Student: The target is a HEPN domain-containing protein from the TACK group: MADPYVEVLRRRSLGFLDNAKDSFQRGDYDLTLFHIEQFLQLYLKHLLYKKIGAYPKSHSLTLLFKEVQKVYANDALSEFYSKNLETVNLLEDVYITSRYLPREYDRELAERLLKFAEKALEVLKWPERR

The starting binder is a nanobody: QVQLVESGGGLVQAGGSLRLSCAASGFTVSDNIMYWYRQAPGKEREWVAAIGGPRGRTRYADSVKGRFTISRDNAKNTVYLQMNSLKPEDTAVYYCNVILLGRDGIVRDYWGQGTQVTVSA

A model of the two together, with the target as the first chain:
């Protein structure tokens, strides 16, 4: 294994997805969405670190998705991102506003975002696929 | 204000070398992933090389591996592309690129004006 930090980032990101599922089962939908955002942020940084040994300081999901698209040149990933722009923007808003404006999100939204996160993982774990 | 200014392009014979520079302002090069792209007439813009991280790790398109070297001088906030063993198919406008999150919260691609590289047979 060339750089153990690649695996650390991967494991941490998947841990956030597991935490999102656990939070959902407990009915904590605010925390569900927070953990989904953290999962995506860290998984995208994992992909960048794996490919080029670096990632930007930014926490923006939009920026991270665009960086991954530039480095991997994966059509399926690009299509997934463009089809889900509204969902990505929602998750980014959760991250930006989480410390000031606690919002109560309902079960239906949290369930939809968990399904989105699982689909995102399927696309992202094959970043070299054309 | 974000600005990228490429320089160092020109006309060179096949087998020759050129060094491109990208002077950056309005952001810190070492905080970001910096890219070189190129666009030949009638073709899509294609990725050439990237540099990022504290160690300045680098990646290259297969078509340029072993011939091109991306580097940076963080003190000058400048990125370079050393191009050796140039081929006619390297003829293109070369662009420096960065993606930044603006203070307005909008993520934007920033591109320089480009510098022309022409490689004659």
């Amino acid at each position: 294994m060339a750089d153990p930090y690649v695996e650390v980032l991967r494991r941490r990101s998947l841990g956030f997805l597991d935490n999102a599922k656990d939070s959902f089962q407990r009915g904590d939908y605010d925390l569900t969405l927070f953990h989904i955002e953290q999962f995506l942020q860290l998984y995208l940084k994992h992909l960048l670190y794996k490919k080029i040994g670096a990632y930007p300081k930014s926490h923006s999901l939009t920026l991270l998705f665009k960086e991954v698209q530039k480095v991997y040149a994966n059509d399926a990933l690009s299509e997934f991102y463009s089809k889900n722009l509204e969902t990505v923007n929602l998750l980014e808003d959760v991250y930006i506003t989480s410390r000031y404006l606690p919002r109560e999100y309902d079960r239906e939204l949290a369930e939809r975002l968990l399904k989105f996160a699982e689909k995102a993982l399927e696309v992202l774990k094959w970043p070299e696929r054309r | 204000q974000v600005q990228l200014v490429e320089s160092g392009g020109g006309l060179v014979q096949a087998g020759g070398s050129l060094r491109l520079s990208c002077a950056a302002s309005g952001f810190t090069v070492s905080d970001n992933i910096m890219y070189w792209y190129r666009q030949a007439p009638g073709k899509e813009r294609e990725w050439v090389a990237a540099i990022g991280g504290p160690r300045g790790r680098t990646r290259y398109a297969d078509s340029v591996k072993g011939r091109f070297t991306i580097s940076r001088d963080n003190a000058k906030n400048t990125v370079y592309l050393q191009m050796n063993s140039l081929k006619p198919e390297d003829t293109a406008v070369y662009y420096c690129n960065v993606i930044l999150l603006g203070r307005d919260g909008i993520v934007r691609d920033y591109w320089g004006q480009g510098t022309q590289v022409t490689v004659s047979a």

Where do they meet?

Tutor: On a mostly helical target surface, where Leu48, Ile52, Leu63 and Val71 lie among Lys51, Lys66, Glu67 and Lys70, beside a loop carrying Lys57. The binder uses all three CDR loops and framework Tyr37. Numbering is sequential along each chain, with no antibody scheme. Every structure and binding outcome here is computed rather than measured.

Student: My colleague thinks threonine in place of Leu100 weakens binding. Is that true?

Tutor: No, predicted binding is far stronger, and this becomes the baseline, the design that the next round builds on. Either residue at this CDR3 position only grazes target Leu63. Elsewhere, binder Asp31 trades its salt bridge with target Lys57 for a hydrogen bond between their backbones. Binder Ile33 leaves target Leu48 and gains Pro56, while binder Arg57 leaves target Ile52 and hydrogen-bonds to Tyr49. The benefit may therefore be indirect, through how the binder sits.

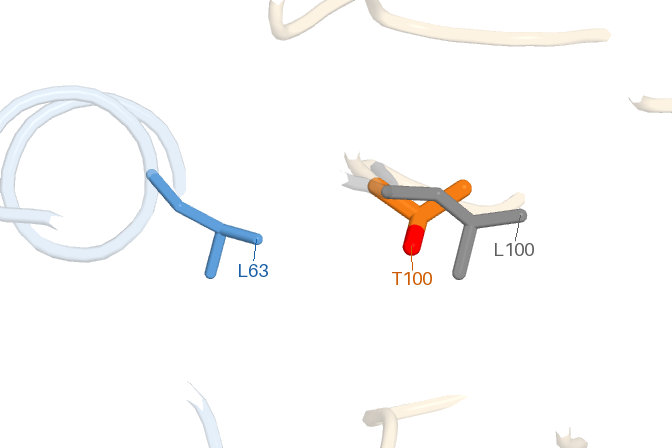
Threonine in place of Leu100 near target Leu63, with the old side chain gray, the new one orange and the target blue. Here and below, any dashes link polar atoms that lie close in one sampled model; some don't hold up in repeat predictions, and the text doesn't count them.

Student: Would tryptophan in place of Gly52, with lysine in place of Arg57, be a gain or a loss?

Tutor: A large predicted loss. In the baseline's CDR2, Gly52 brushes target Ala54, and Arg57 makes a salt bridge with target Asp3 besides its bond to Tyr49. The variant has no reliable placement, so its contacts are unknown. Tryptophan may crowd the site, or lysine may fail to reproduce arginine's bonds.

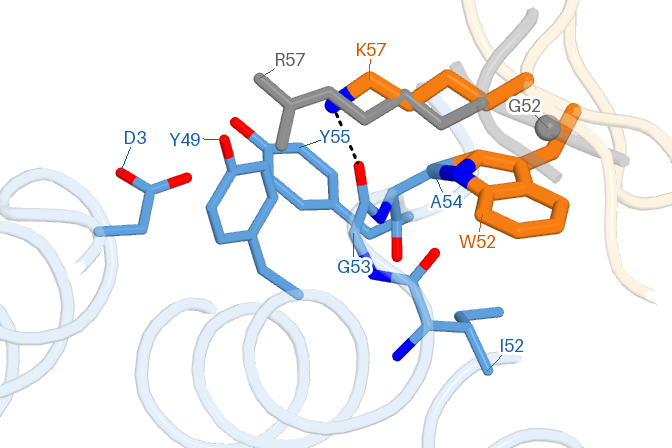
Tryptophan in place of Gly52 and lysine in place of Arg57, with target Asp3, Tyr49 and Ala54.

Student: Can threonine in place of Asp31, with leucine in place of Val107, be regarded as beneficial?

Tutor: No, the pair is predicted to be highly detrimental. Binder Asp31 in CDR1 normally rests against target Lys57, and Val107 in CDR3 against target Thr62, Leu63 and Lys66. No dependable complex emerges, and either mutation could be responsible.

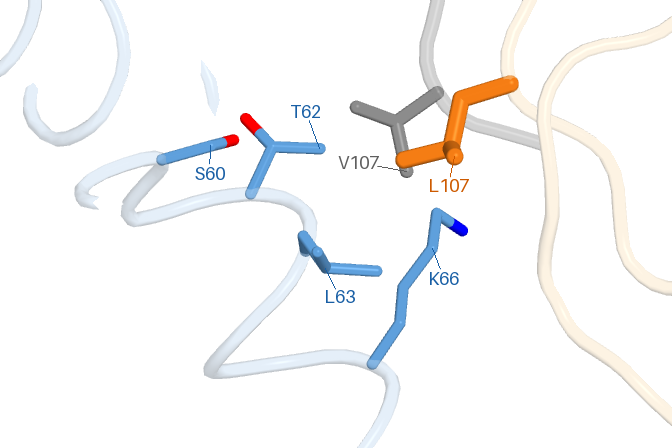
Leucine in place of Val107, with target Ser60, Thr62, Leu63 and Lys66.

Student: Suppose someone put methionine in place of Asp31. Would that be an upgrade?

Tutor: No, a steep downgrade in modelled binding, with no clear docking position. The baseline's hydrogen bond to target Lys57 uses backbone atoms, yet the side chain appears to matter. Perhaps a short, negative one suits the neighbouring lysine or steadies the binder's loop.

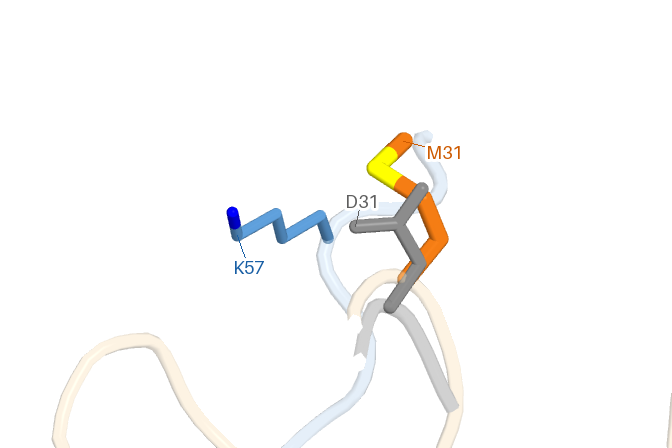
Methionine in place of Asp31, beside target Lys57.

Student: How would you label glutamate in place of Asp31, with phenylalanine in place of Arg59: gain, loss or neutral?

Tutor: Loss, and a large one in the prediction. Binder Arg59 in CDR2 lies against target Ile52 and hydrogen-bonds to the backbone of Lys51, a bond phenylalanine's side chain cannot make. Glutamate keeps aspartate's charge but reaches farther. With the variant's placement uncertain, both remain suspects.

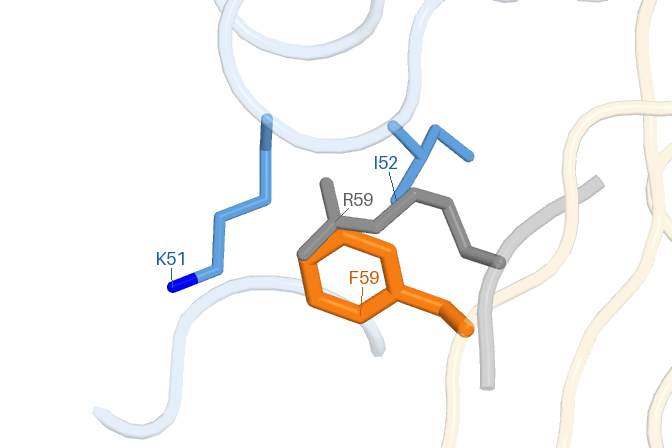
Phenylalanine in place of Arg59, with target Lys51 and Ile52.

Student: Is tyrosine in place of Asn97 expected to increase affinity?

Tutor: No, a sharp decrease is expected. Binder Asn97 in CDR3 hydrogen-bonds to target Lys70, as does binder Tyr37, while binder Asp109 forms a salt bridge with it. The variant finds no convincing fit, possibly because a large ring disrupts that cluster.

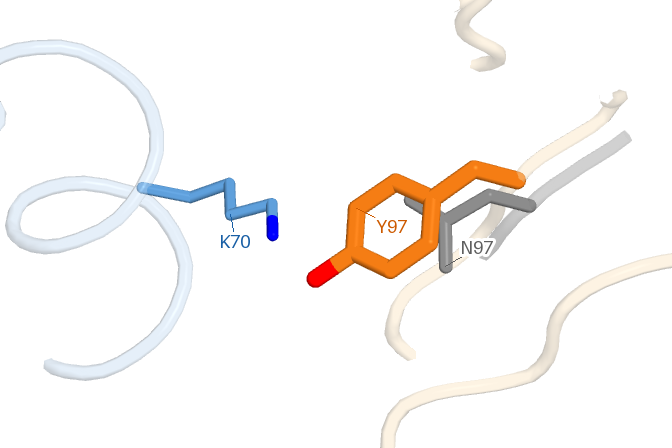
Tyrosine in place of Asn97, beside target Lys70.

Student: My colleague expects poorer binding with tyrosine in place of Thr100. Do you agree?

Tutor: Yes, predicted binding is much poorer. Binder Thr100 only skims target Leu63, and the variant cannot be placed reliably, so contacts explain little. Since threonine outperforms both leucine and tyrosine, bulk may be unwelcome here.

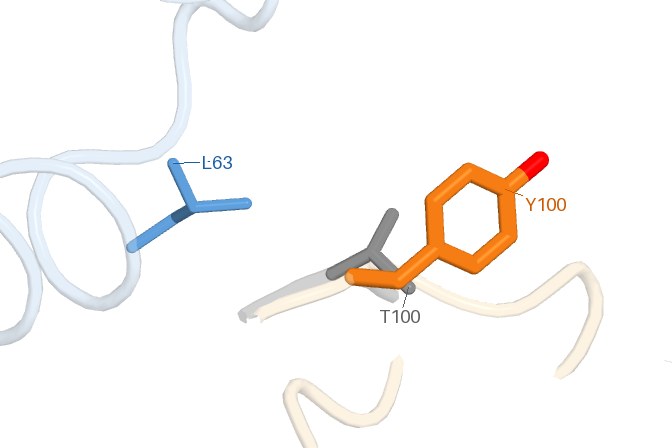
Tyrosine in place of Thr100, near target Leu63.

Student: Would methionine in place of Tyr35, together with tyrosine in place of Thr100, be a gain or a loss?

Tutor: A heavy computed loss, with no trustworthy complex. Binder Tyr35 in CDR1 normally hydrogen-bonds to target Glu67 and presses against Lys70 and Val71. Methionine lacks its ring and hydroxyl, but tyrosine at 100 is already very damaging alone, so this round cannot tell us what methionine costs.

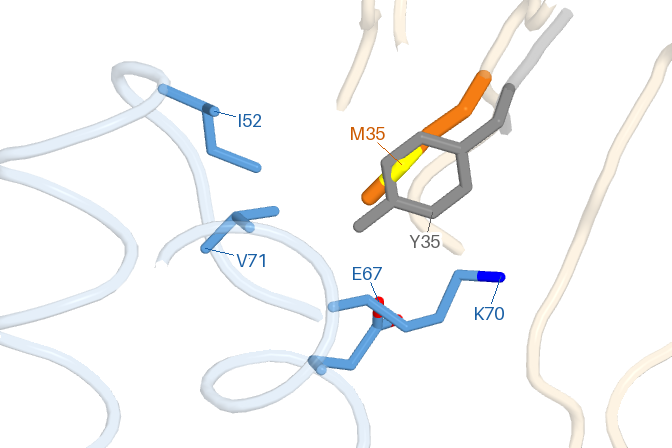
Methionine in place of Tyr35, with target Ile52, Glu67, Lys70 and Val71.

Student: Is phenylalanine in place of Tyr35, with isoleucine in place of Leu101, beneficial?

Tutor: No, it is predicted to be detrimental. The ring still meets target Lys70 and Val71, but the hydrogen bond to Glu67 disappears. Binder Leu101 grazes target Leu63, and isoleucine adds faint contact with Ser58 and Ser60. Binder Asp31 also regains its salt bridge with target Lys57. The missing hydroxyl is a plausible cause of the loss, though it is not isolated.

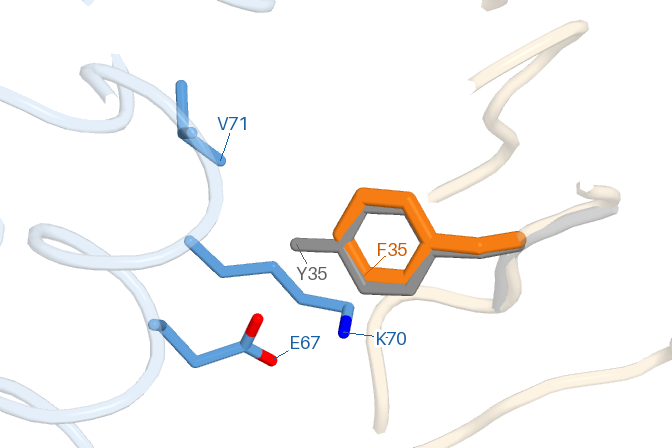
Phenylalanine in place of Tyr35, with target Glu67, Lys70 and Val71.

Student: Suppose we have glycine in place of Thr100 and glutamine in place of Val107. An upgrade?

Tutor: No, a major predicted downgrade, leaving the binding geometry unresolved. Binder Thr100 hardly reaches the target, but glycine could loosen CDR3. Glutamine could also spoil valine's compact, nonpolar fit against target Thr62, Leu63 and Lys66.

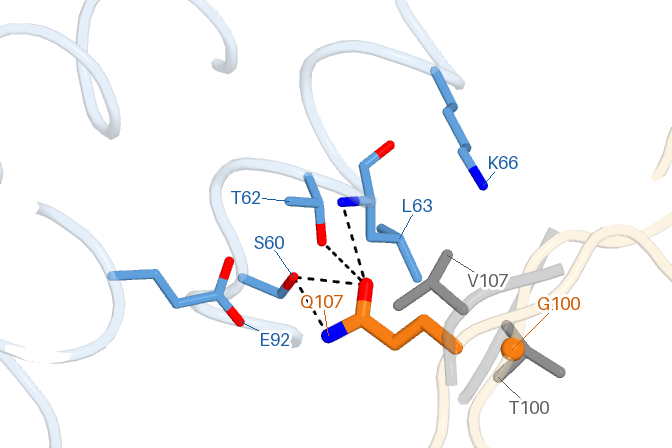
Glycine in place of Thr100 and glutamine in place of Val107, with target Thr62, Leu63 and Lys66.

Student: Is arginine in place of Ile33 a gain, a loss or neutral?

Tutor: A large loss, as modelled. Binder Ile33 in CDR1 nestles among target Ile52, Tyr55, Pro56 and Glu67. Arginine yields no credible arrangement, and its long, charged side chain probably fits this largely nonpolar patch badly, despite the nearby glutamate.

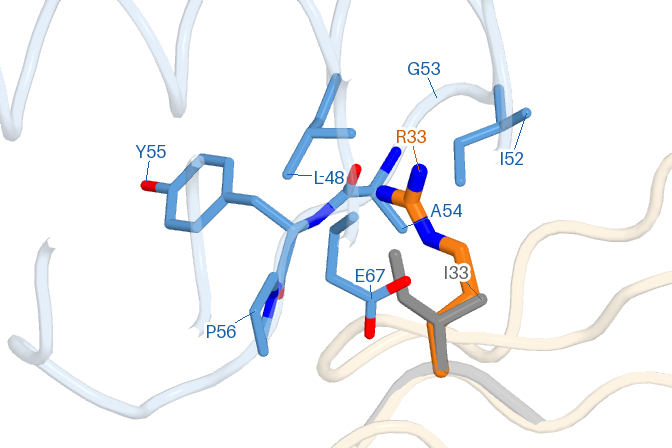
Arginine in place of Ile33, laid onto the baseline's pose, with target Ile52, Tyr55, Pro56 and Glu67.

Student: Should we expect higher affinity from isoleucine in place of the binder's Gly53, with histidine in place of Asn97?

Tutor: No, a large decrease is expected. Binder Gly53 lightly touches target Ala54, and Asn97 bonds to target Lys70. Either larger replacement might crowd its surroundings, but there is no dependable structure to say which.

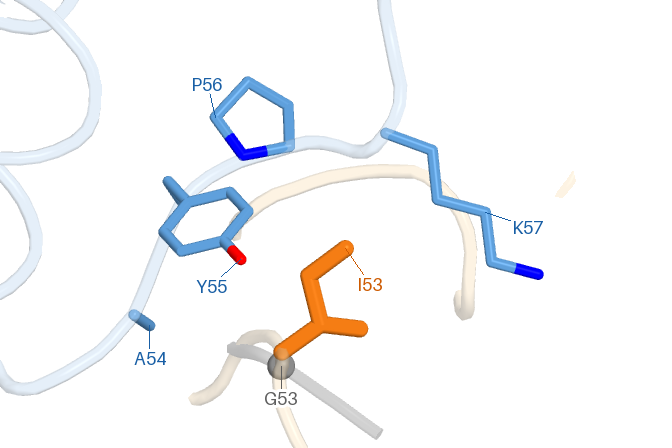
Isoleucine in place of binder Gly53, with target Ala54, Tyr55, Pro56 and Lys57.

Student: My colleague thinks alanine in place of Gly52, with aspartate in place of Asn97, weakens binding. What is your opinion?

Tutor: It is predicted to bind more strongly, and both mutations join the baseline. At binder position 97, the hydrogen bond to target Lys70 becomes a salt bridge, adding complementary charge with little change in size. Binder Ala52 brushes target Ile52 as well as Ala54, while binder Arg57 loses its bond to target Tyr49. The salt bridge is an appealing explanation, but alanine may contribute too.

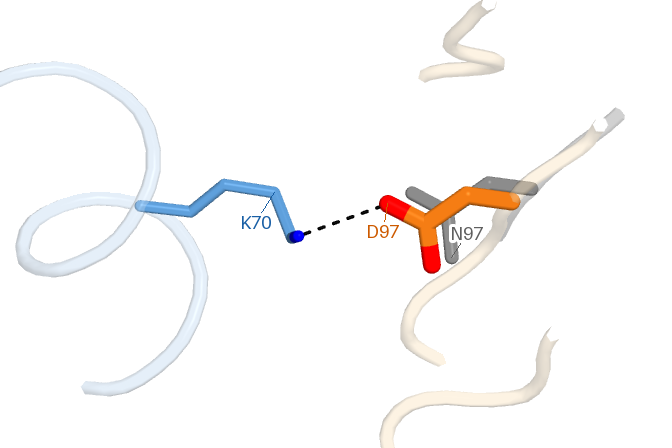
Aspartate in place of Asn97, beside target Lys70.

Student: Would tryptophan in place of Tyr35, with tyrosine in place of Val107, be a gain or a loss?

Tutor: A severe predicted loss, without a settled placement. Tryptophan lacks the hydroxyl that bonds to target Glu67, and tyrosine may be too large for valine's spot against target Thr62, Leu63 and Lys66. Their effects cannot be separated.

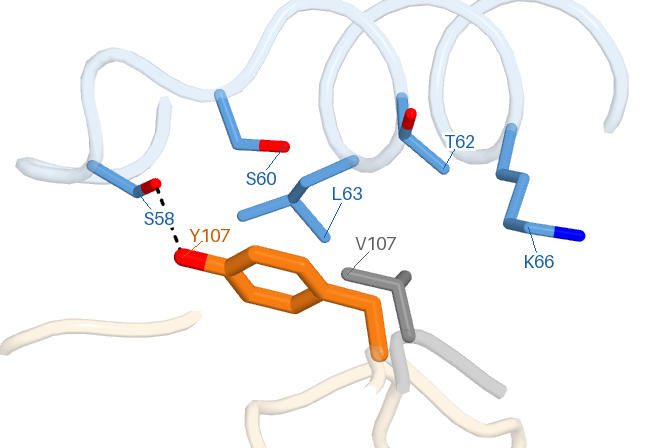
Tyrosine in place of Val107, with target Thr62, Leu63 and Lys66.

Student: Can isoleucine in place of Val29, with glutamate in place of Leu101, be regarded as beneficial?

Tutor: Yes, predicted binding improves, and both enter the baseline. Binder position 29 has no consistent target contact before or after, and Glu101 has none where leucine grazes target Leu63. The contacts do not explain this gain.

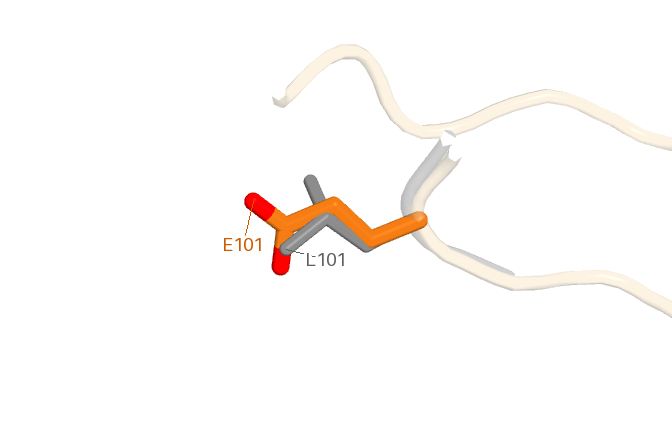
Glutamate in place of Leu101, with no target residue close enough to be drawn.

Student: Which design is best overall?

Tutor: The one carrying Ile29, Ala52, Asp97, Thr100 and Glu101, with a confidently modelled interface and far better predicted binding than the start: QVQLVESGGGLVQAGGSLRLSCAASGFTISDNIMYWYRQAPGKEREWVAAIAGPRGRTRYADSVKGRFTISRDNAKNTVYLQMNSLKPEDTAVYYCDVITEGRDGIVRDYWGQGTQVTVSA

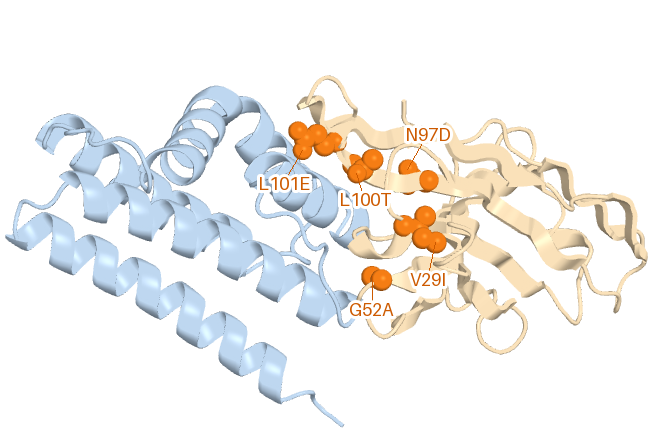
The final complex, with the target pale blue, the binder pale orange and side chains that differ from the start as orange spheres.

Student: So what does this target want from a binder?

Tutor: The predictions favor surrounding target Lys70 with short acids at binder positions 97 and 109, and with packing from Tyr35, Tyr37 and Ile99. The binder's Tyr35 also offers a hydroxyl to target Glu67. They favor branched, nonpolar side chains on the neighbouring patches: binder Ile33 against target Ile52 and Pro56, and binder Val107 against target Thr62, Leu63 and Lys66. They also favor keeping the binder's Asp31 beside target Lys57, and threonine at 100, although it scarcely contacts the target.

On the binder, the predictions argue most directly against methionine at 31, arginine at 33, and tyrosine at 97 or 100. Added bulk at 52, 53 or 107 and replacement of Tyr35, Arg57 or Arg59 also look risky, though that evidence comes only from paired mutations.